# Antibody Fv design against an anti-anti-sigma factor

The target is an anti-anti-sigma factor from Thermomonosporaceae, and the sequence used may be a single domain of it. The site combines a hydrophobic patch on helices with neighbouring loops, and has both acidic and basic side chains along its edges.

Target sequence: MTVWRITDGEGGLDSGARAAAPRYDIVEHDTALLRIAAASASPRLQMSGEIDVSNAPDVGNALHAAQARMPGDLHVDLTAVEFVDVAGLRAFTKAARDLDEHGRLLVLHAVSPHIDRLFAMIGWHTSPGLQIHCRPRR

Starting Fv: VH: EVKLEESGGGLVQPGGSMKLSCVASGFPANNLLMNWVRQSPEKGLDWVAEILHFEGGSVTHYAESVKGRFTISRDDSKNSVYLQMNNLRPEDTGIYYCTPLRYYPSYWGQGTLVTVSA VL: DVVMTQTPLSLPVSLGDQASISCRSSQSLLHSSGNTYLHWFLQKPGQSPKLLIYKVSNRASGVPERFSGSGSGTDFTLKISRVEAEDLGVYFCSQRLQNPMTFGGGTKLEIK

Modelled complex:
């Protein structure tokens, strides 16, 4: 599956699109199991598929690259990710801790009930620098 | 290539004890939320217990009907999950399945039959 | 606990018939993400349950197109457009949006 351009039009009656959704024009990882794309113009990533021990390092690398590329809080769209194992959770908490050391947050959006429950079960939902939102990003 | 094999079931009297085992192969169970689910003619399918291991410990939860009597555990070196069942009751009778939980029970073994009868 | 109620409990059919199975949940299965977390399993005779449909309408790998799922909120339907012998067994709906994970009582699809 290829990286998709996402548009989020809220156009008025006749003027055309409002600000478009972030363009995910950087492909960080693209396998049958997991796709990771990042925006070159904003600190945002989009992931789709499943995250497990086999690809958790790639998640970490993508988060690190995005952190280095852009200032500000880092936002991850997990709309198309239903499953993450403990190794994947650790990749997120490690990235969040790294960001927290620089006054920045890792913000996870559209977190599935399974992922949210896993974070809560092990107490990692309160990790430094991490914010978890079950609602899609605005 | 993914395989789950439950064992340890059999006939036991009320008040007795039994330990079930589940051996996983083809995937590392230690990174997953692992569950026991049982099936009986009277109650159908009901969730029994879950366990998640992580760096720093493990977390377990139990169905109210088994809390205090059953203990779920795992041995990561054997890629195995266990269910210690104490003070067994006739209503605990059923086929016990071990299953990794993604956001639904993704794989079910063949199950192991537990019969609690005088 | 979220109660899952299936109807009918037994559904006798002739091969080639259309079949329809209902599942009702005591609470909405809509999550704030916009996804609805209702799943269907088929347990063939002598076998363990296997995933058939996830998140209301998505067929699992290898599931024929004659199976379709629909519904929203608390009311869900599984349809089989043309029943084949291999479709016989017990169908379960399930949810894990709320703890604990719960299952419907099952619908046995059997030959008249």
């Amino acid at each position: 599956m290829t990286v998709w351009r996402i548009t989020d039009g809220e156009g008025g009656l006749d003027s055309g699109a409002r600000a478009a959704a972030p363009r995910y024009d950087i492909v960080e990882h693209d396998t049958a199991l997991l796709r990771i794309a990042a925006a070159s113009a904003s600190p945002r990533l989009q992931m789709s598929g499943e995250i497990d021990v086999s690809n958790a390092p790639d998640v970490g690398n993508a988060l690190h690259a995005a952190q280095a590329r852009m200032p500000g809080d880092l936002h991850v769209d997990l709309t198309a990710v239903e499953f993450v194992d403990v190794a994947g959770l650790r990749a997120f908490t490690k990235a969040a801790r790294d960001l927290d050391e620089h006054g920045r947050l890792l913000v996870l959006h559209a977190v599935s009930p399974h992922i949210d429950r896993l974070f809560a079960m092990i107490g990692w939902h309160t990790s430094p620098g991490l914010q978890i939102h079950c609602r899609p990003r605005r | 290539e993914v395989k789950l094999e439950e064992s340890g079931g059999g006939l036991v009297q009320p008040g007795g004890s039994m330990k079930l085992s589940c051996v996983a192969s083809g995937f590392p169970a230690n990174n997953l939320l692992m569950n026991w689910v049982r099936q009986s003619p009277e109650k159908g399918l009901d969730w029994v217990a879950e366990i998640l291991h992580f760096e720093g410990g493990s977390v377990t939860h139990y169905a109210e009907s088994v809390k205090g009597r059953f203990t779920i555990s795992r041995d990561d070196s054997k890629n195995s999950v266990y269910l210690q069942m104490n003070n067994l009751r006739p209503e605990d009778t059923g086929i016990y399945y071990c299953t990794p939980l993604r956001y639904y029970p993704s794989y079910w073994g063949q199950g192991t039959l537990v019969t609690v009868s005088a | 606990d979220v109660v899952m109620t299936q109807t009918p409990l037994s559904l006798p059919v002739s091969l080639g018939d259309q079949a329809s199975i209902s599942c009702r949940s005591s609470q909405s299965l809509l999550h704030s993400s916009g996804n609805t977390y209702l799943h269907w399993f088929l347990q063939k005779p002598g076998q363990s349950p296997k995933l058939l449909i996830y998140k209301v309408s998505n067929r699992a790998s290898g599931v024929p197109e004659r199976f379709s799922g629909s519904g929203s909120g608390t009311d869900f339907t599984l349809k089989i457009s043309r029943v084949e012998a291999e479709d016989l067994g017990v169908y379960f709906c399930s949810q894990r949006l709320q703890n604990p994970m719960t299952f419907g009582g099952g619908t046995k699809l059997e030959i008249k």

All structures and binding outcomes here are computational estimates, and none has been measured. H: and L: mark the binder's heavy and light chains, and residues without a prefix belong to the target. Numbering is sequential along each chain and follows no antibody scheme. Each step mutates the current lead, initially the starting Fv, and is compared with it.

## The heavy chain and the hydrophobic patch

Step 1 puts methionine in place of H:Asn31 and glycine in place of L:Ser32. Predicted affinity is far lower than the current lead's. H:Asn31 rests against Asp85 and shares a backbone hydrogen bond with Val86, while L:Ser32 only grazes Cys134, Arg135 and Pro136. The variant cannot be placed with confidence, so its contacts are unknown. A long, nonpolar methionine may suit the spot beside Asp85 poorly, or glycine may loosen CDR-L1.

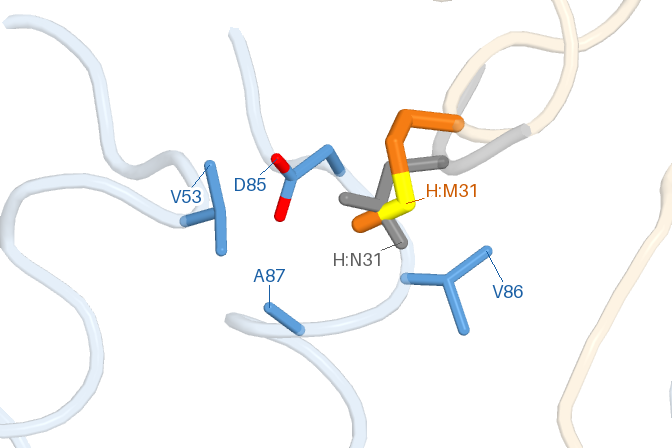
Methionine in place of H:Asn31 near Asp85 and Val86, with the old side chain gray, the new one orange and the target's residues blue. Here and below, any dashes link polar atoms that lie close in one sampled model; some don't hold up in repeat predictions, and the text doesn't count them.

Step 2 tries threonine in place of H:Leu33 and valine in place of H:Leu52. The binding outlook is likely strongly negative, and no reliable pose emerges. Both leucines contact Leu118 and Met121, and H:Leu52 also reaches Val86 and Ile122. Shorter, beta-branched side chains would probably cover less of this greasy surface.

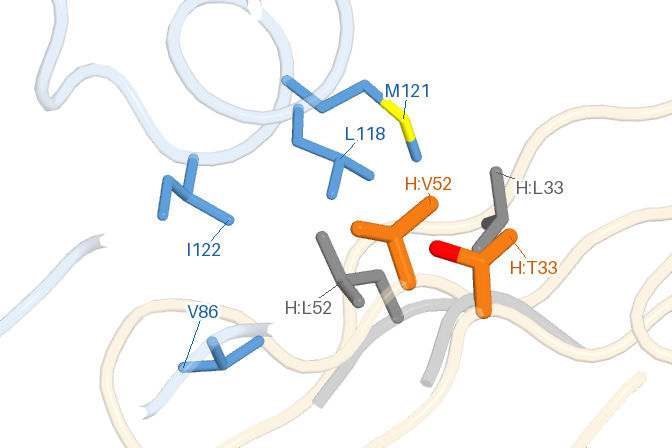
Threonine in place of H:Leu33 and valine in place of H:Leu52, overlaid on the earlier pose beside Val86, Leu118, Met121 and Ile122.

Step 3 brings phenylalanine in place of H:Leu33 and leucine in place of H:Val59. The takeaway is that predicted binding deteriorates sharply. Both original residues lie against Met121, and their larger replacements leave the docking uncertain. Crowding is a possible cause. Taken with step 2, this suggests that fit matters here as well as hydrophobicity.

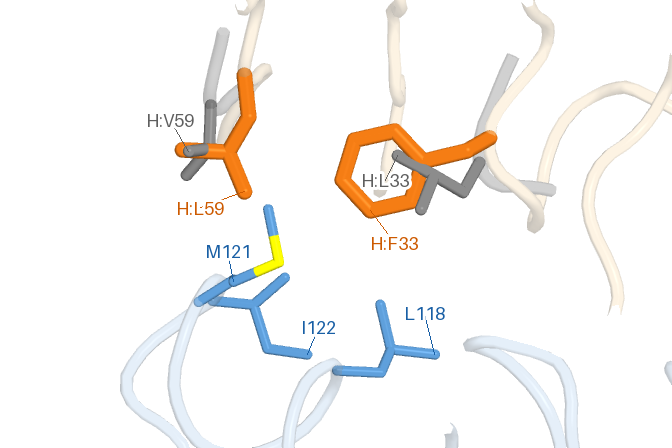
Phenylalanine in place of H:Leu33 and leucine in place of H:Val59, near Leu118, Met121 and Ile122.

Step 4 uses alanine in place of H:Leu52 and leucine in place of H:Phe54. On this target, the pair is a probable major impairment, with no dependable model of the complex. Both original side chains cover Ile122, so trimming them together plausibly strips much of the nonpolar contact from CDR-H2.

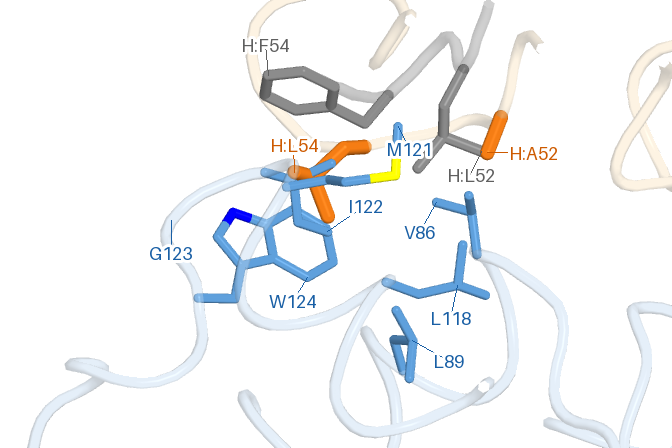
Alanine in place of H:Leu52 and leucine in place of H:Phe54, superimposed on the earlier pose near Val86, Met121 and Ile122.

Step 5 has phenylalanine in place of H:Leu32 and methionine in place of H:Phe54. This likely makes the Fv a much looser binder. In the lead, H:Leu32 meets Phe83 and H:Phe54 meets Ile122. Both positions stay hydrophobic, yet the variant finds no convincing pose, so side-chain shape may be the problem at either one.

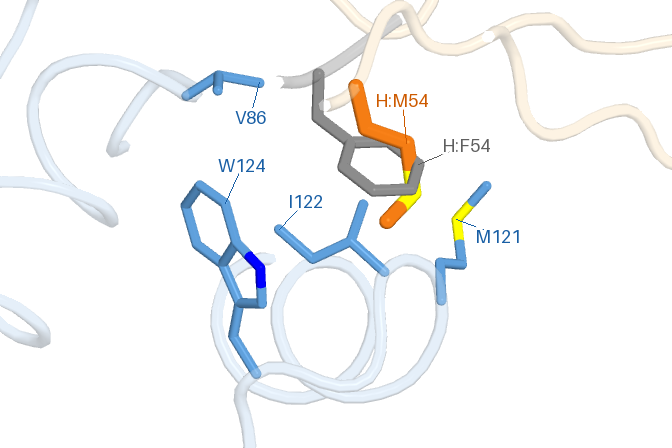
Methionine in place of H:Phe54, set on the earlier pose near Val86, Ile122 and Trp124.

Step 6 introduces proline in place of H:Leu52 and valine in place of H:Leu101. The computed binding call is a large loss, and the pose is unresolved. H:Leu101 only brushes Phe83 and His114, whereas H:Leu52 sits in the middle of the hydrophobic patch. Proline offers less reach and constrains the backbone, making it the likelier culprit, though it is not tested alone.

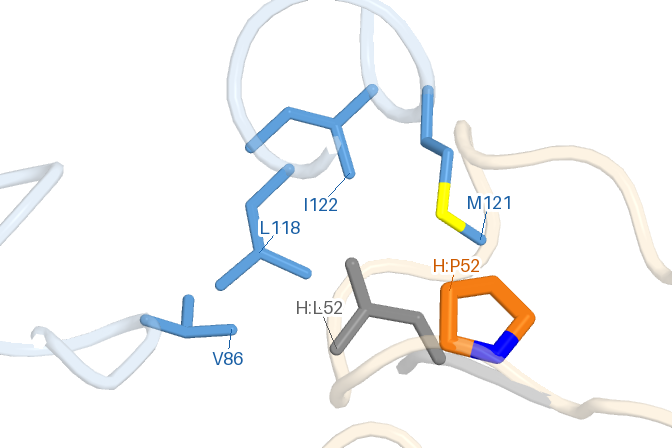
Proline in place of H:Leu52, overlaid on the earlier pose among Val86, Leu118, Met121 and Ile122.

## The light-chain loops and CDR-H3

Step 7 places leucine at H:Pro28 and serine at L:Arg96. This variant's predicted affinity is higher, and it becomes the current lead. H:Pro28 has no steady contact, and leucine there just reaches Val53. L:Arg96 hydrogen-bonds to His114 and, through a backbone interaction, to Arg117, but it also presses its positive charge against that target arginine. Serine gives up those contacts and only skims Pro113.

Relief of charge repulsion is a reasonable explanation, although the two mutations are not separated. Elsewhere, H:Tyr103 trades His114 for contact with Phe83 and a hydrogen bond to Glu82. H:Leu32 leaves Phe83, and H:Arg102 loses its backbone hydrogen bond to His114.

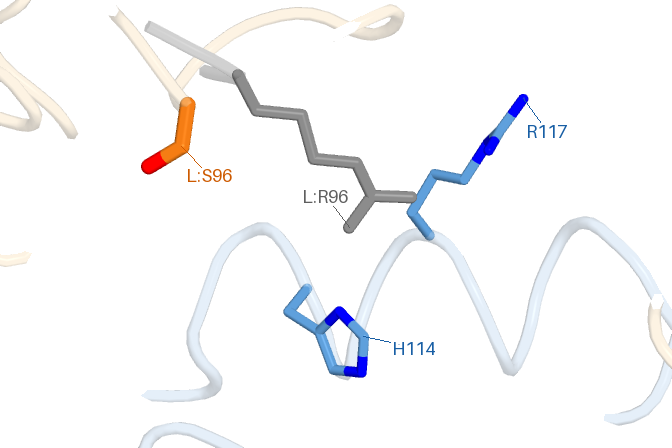
Serine in place of L:Arg96, beside His114 and Arg117.

Step 8 adds histidine in place of H:Tyr104 and asparagine in place of L:Ser33. The binding outlook is likely positive, and both mutations join those of step 7 in the current lead. The tyrosine hardly meets Phe83, whereas histidine lies against the target's Glu50 and forms both side-chain and backbone hydrogen bonds with it. The serine is at the fringe of Cys134 and Pro136. Asparagine nestles against Ala110, hydrogen-bonds to its backbone, and pairs backbone to backbone with Cys134.

Both positions thus turn marginal contacts into specific polar ones, and either could account for the gain. H:Arg102 also picks up a salt bridge to Asp52, H:His61 bonds to Arg117, and H:Leu32 returns to Phe83. H:Leu33 loses Met121, and H:Tyr103 gives up the contacts it gained in step 7.

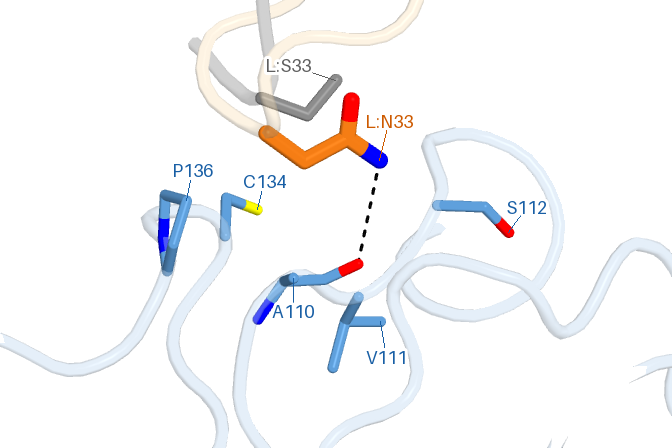
Asparagine in place of L:Ser33, near Ala110, Val111 and Cys134.

## Packing and charge across both chains

Step 9 tests glycine in place of H:Leu52 and valine in place of L:His31. The takeaway is that binding is expected to deteriorate severely. The leucine now covers Val86, Met121 and Ile122, and the histidine lies against Pro113 and Cys134. No trustworthy pose results, perhaps because both chains lose packing at once.

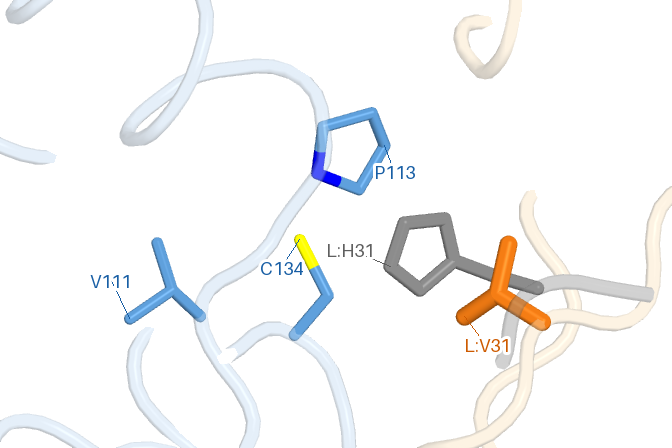
Valine in place of L:His31, superimposed on the earlier pose near Val111, Pro113 and Cys134.

Step 10 puts asparagine in place of H:Glu55 and lysine in place of H:Arg102. On the target, this is a probable large impairment. H:Glu55 forms a salt bridge with Arg90 and touches Trp124, while H:Arg102 bridges to the target's Glu50 and Asp52 and rests on Phe83. In the variant the pose shifts, leaving asparagine barely within reach of Thr7 and Asp77 and lysine without a stable partner. H:Leu32, H:Leu52 and H:Tyr103 lose contacts too. Neutralizing H:Glu55 may remove an anchor, and keeping a positive charge at H:102 is not enough to hold the pose.

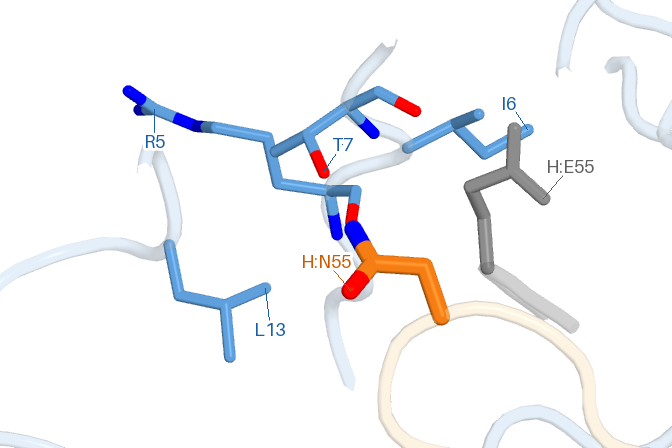
Asparagine in place of H:Glu55 near Arg5, Ile6, Thr7 and Leu13, with the old binder laid onto the new pose.

Step 11 tries lysine in place of H:Leu32 and proline in place of H:Tyr103. These likely make the Fv a far looser binder, and its placement is uncertain. Lysine puts a charge where leucine meets the ring of Phe83. H:Tyr103 lies against Glu82 and has a backbone hydrogen bond to the target's Glu50, which proline, lacking an amide hydrogen, could disrupt.

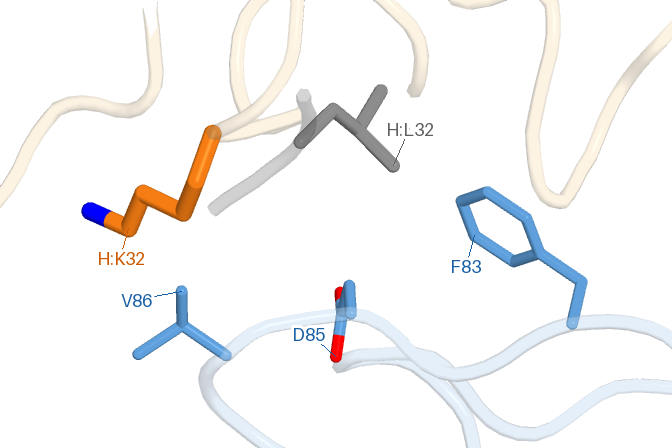
Lysine in place of H:Leu32, set on the earlier pose near Phe83, Asp85 and Val86.

Step 12 uses tyrosine in place of H:Arg102 and tryptophan in place of L:Asn99. The computed binding call is essentially no change, so the current lead stays. Tyrosine gives up both salt bridges and the Phe83 contact, and settles against His114. Tryptophan keeps the asparagine's contact with Arg117 but loses its hydrogen bond. H:Tyr103 gains Phe83 and loses its backbone bond to Glu50. Aromatic packing may offset the missing polar contacts. The H:Arg102 salt bridges therefore look replaceable, which points some suspicion for step 10 at H:Asn55.

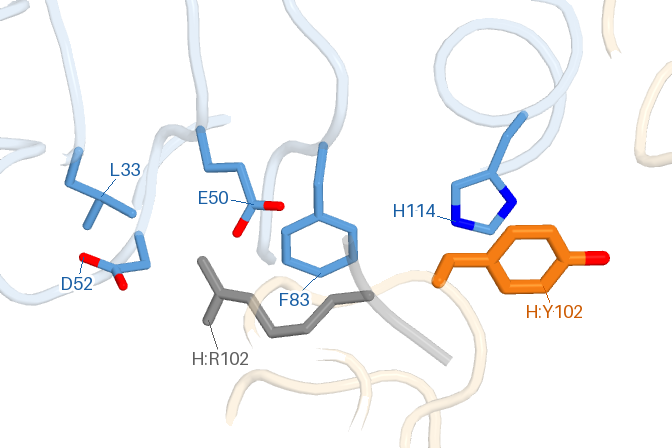
Tyrosine in place of H:Arg102, near the target's Glu50, Asp52, Phe83 and His114.

## Around Val86 and Pro113

Step 13 brings isoleucine in place of H:Asn31 and lysine in place of H:Tyr103. The variant's modelled affinity is much lower, with no reliable docking. H:Asn31 now sits against both Asp85 and Val86, where a branched, nonpolar side chain may disturb the backbone pairing. Lysine might seem a good partner for the nearby Glu82 and Glu50, but any such benefit fails to rescue the pair.

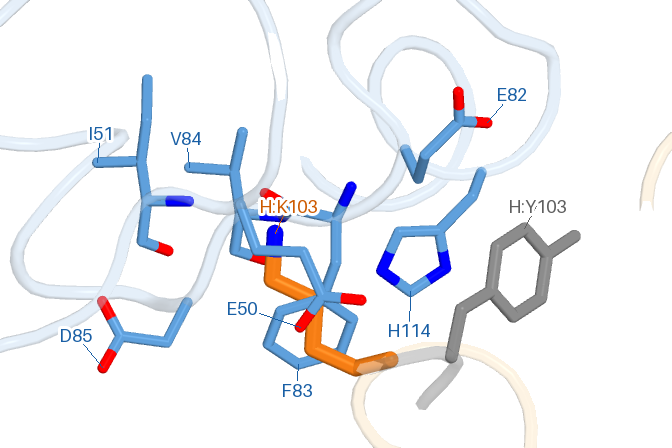
Lysine in place of H:Tyr103, overlaid on the earlier pose near the target's Glu50, Glu82 and Phe83.

Step 14 has glutamine in place of H:Asn31 and tyrosine in place of H:Glu50. The binding outlook is likely very negative, and the pose cannot be established. Glutamine keeps the amide but lengthens it beside Asp85 and Val86. H:Glu50 forms a salt bridge with Arg117 in the lead, which tyrosine cannot do. Either a poorer fit or the lost charge could be responsible.

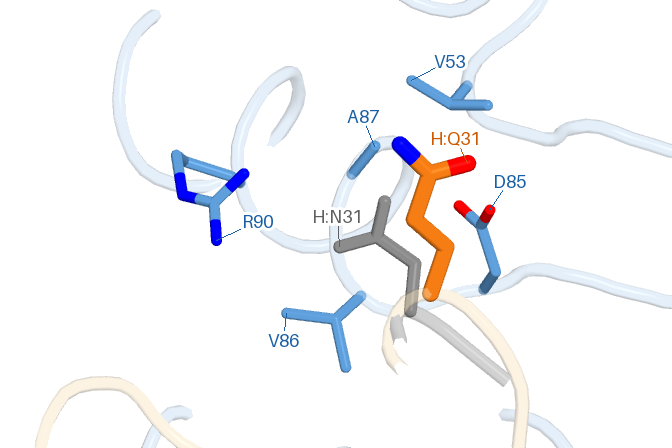
Glutamine in place of H:Asn31, superimposed on the earlier pose near Asp85, Val86 and Ala87.

Step 15 introduces lysine in place of H:Phe54 and lysine in place of L:His31. The takeaway is that predicted binding deteriorates greatly, again without a credible pose. H:Phe54 covers Val86 and Ile122, and L:His31 covers Pro113 and Cys134. Flexible, charged side chains are probably poor substitutes for rings on these nonpolar surfaces.

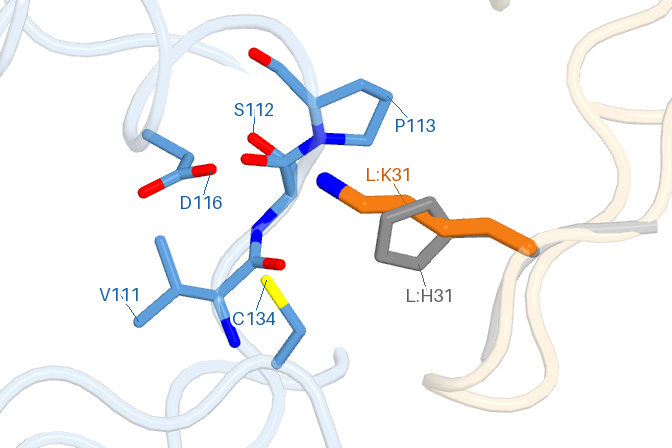
Lysine in place of L:His31, set on the earlier pose near Ser112, Pro113 and Cys134.

## What the target wants from a binder

The best design is the lead from step 8, carrying H:Leu28, H:His104, L:Asn33 and L:Ser96. It is predicted to bind far better than the starting Fv, and its interface is modelled with confidence.

Final Fv: VH: EVKLEESGGGLVQPGGSMKLSCVASGFLANNLLMNWVRQSPEKGLDWVAEILHFEGGSVTHYAESVKGRFTISRDDSKNSVYLQMNNLRPEDTGIYYCTPLRYHPSYWGQGTLVTVSA VL: DVVMTQTPLSLPVSLGDQASISCRSSQSLLHSNGNTYLHWFLQKPGQSPKLLIYKVSNRASGVPERFSGSGSGTDFTLKISRVEAEDLGVYFCSQSLQNPMTFGGGTKLEIK

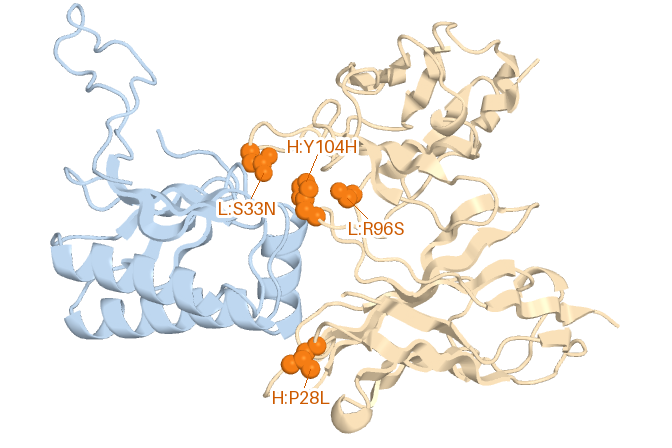
The whole final complex, with the target pale blue, the binder pale orange and the side chains that differ from the start shown as orange spheres.

Because every step pairs two mutations, preferences at single positions are inferences. The predictions favor a closely fitted hydrophobic core, with H:Leu33, H:Leu52, H:Phe54 and H:Val59 covering Val86, Leu118, Met121 and Ile122, and H:Leu32 on Phe83. They also favor a compact asparagine at H:31 and rings at H:Tyr103 and L:His31.

Around that core, they favor acidic partners for the target's arginines, H:Glu55 for Arg90 and H:Glu50 for Arg117, along with a small neutral residue at L:96. Hydrogen-bonding side chains suit H:104, facing the target's Glu50, and L:33, facing the Ala110 backbone. H:102 and L:99 appear more tolerant, accepting aromatic residues when changed together.

The changes to avoid, on these predictions, are shrinking H:Leu52, resizing its hydrophobic neighbours, putting lysine on nonpolar contacts or proline at interface positions, and setting a positive charge against Arg117.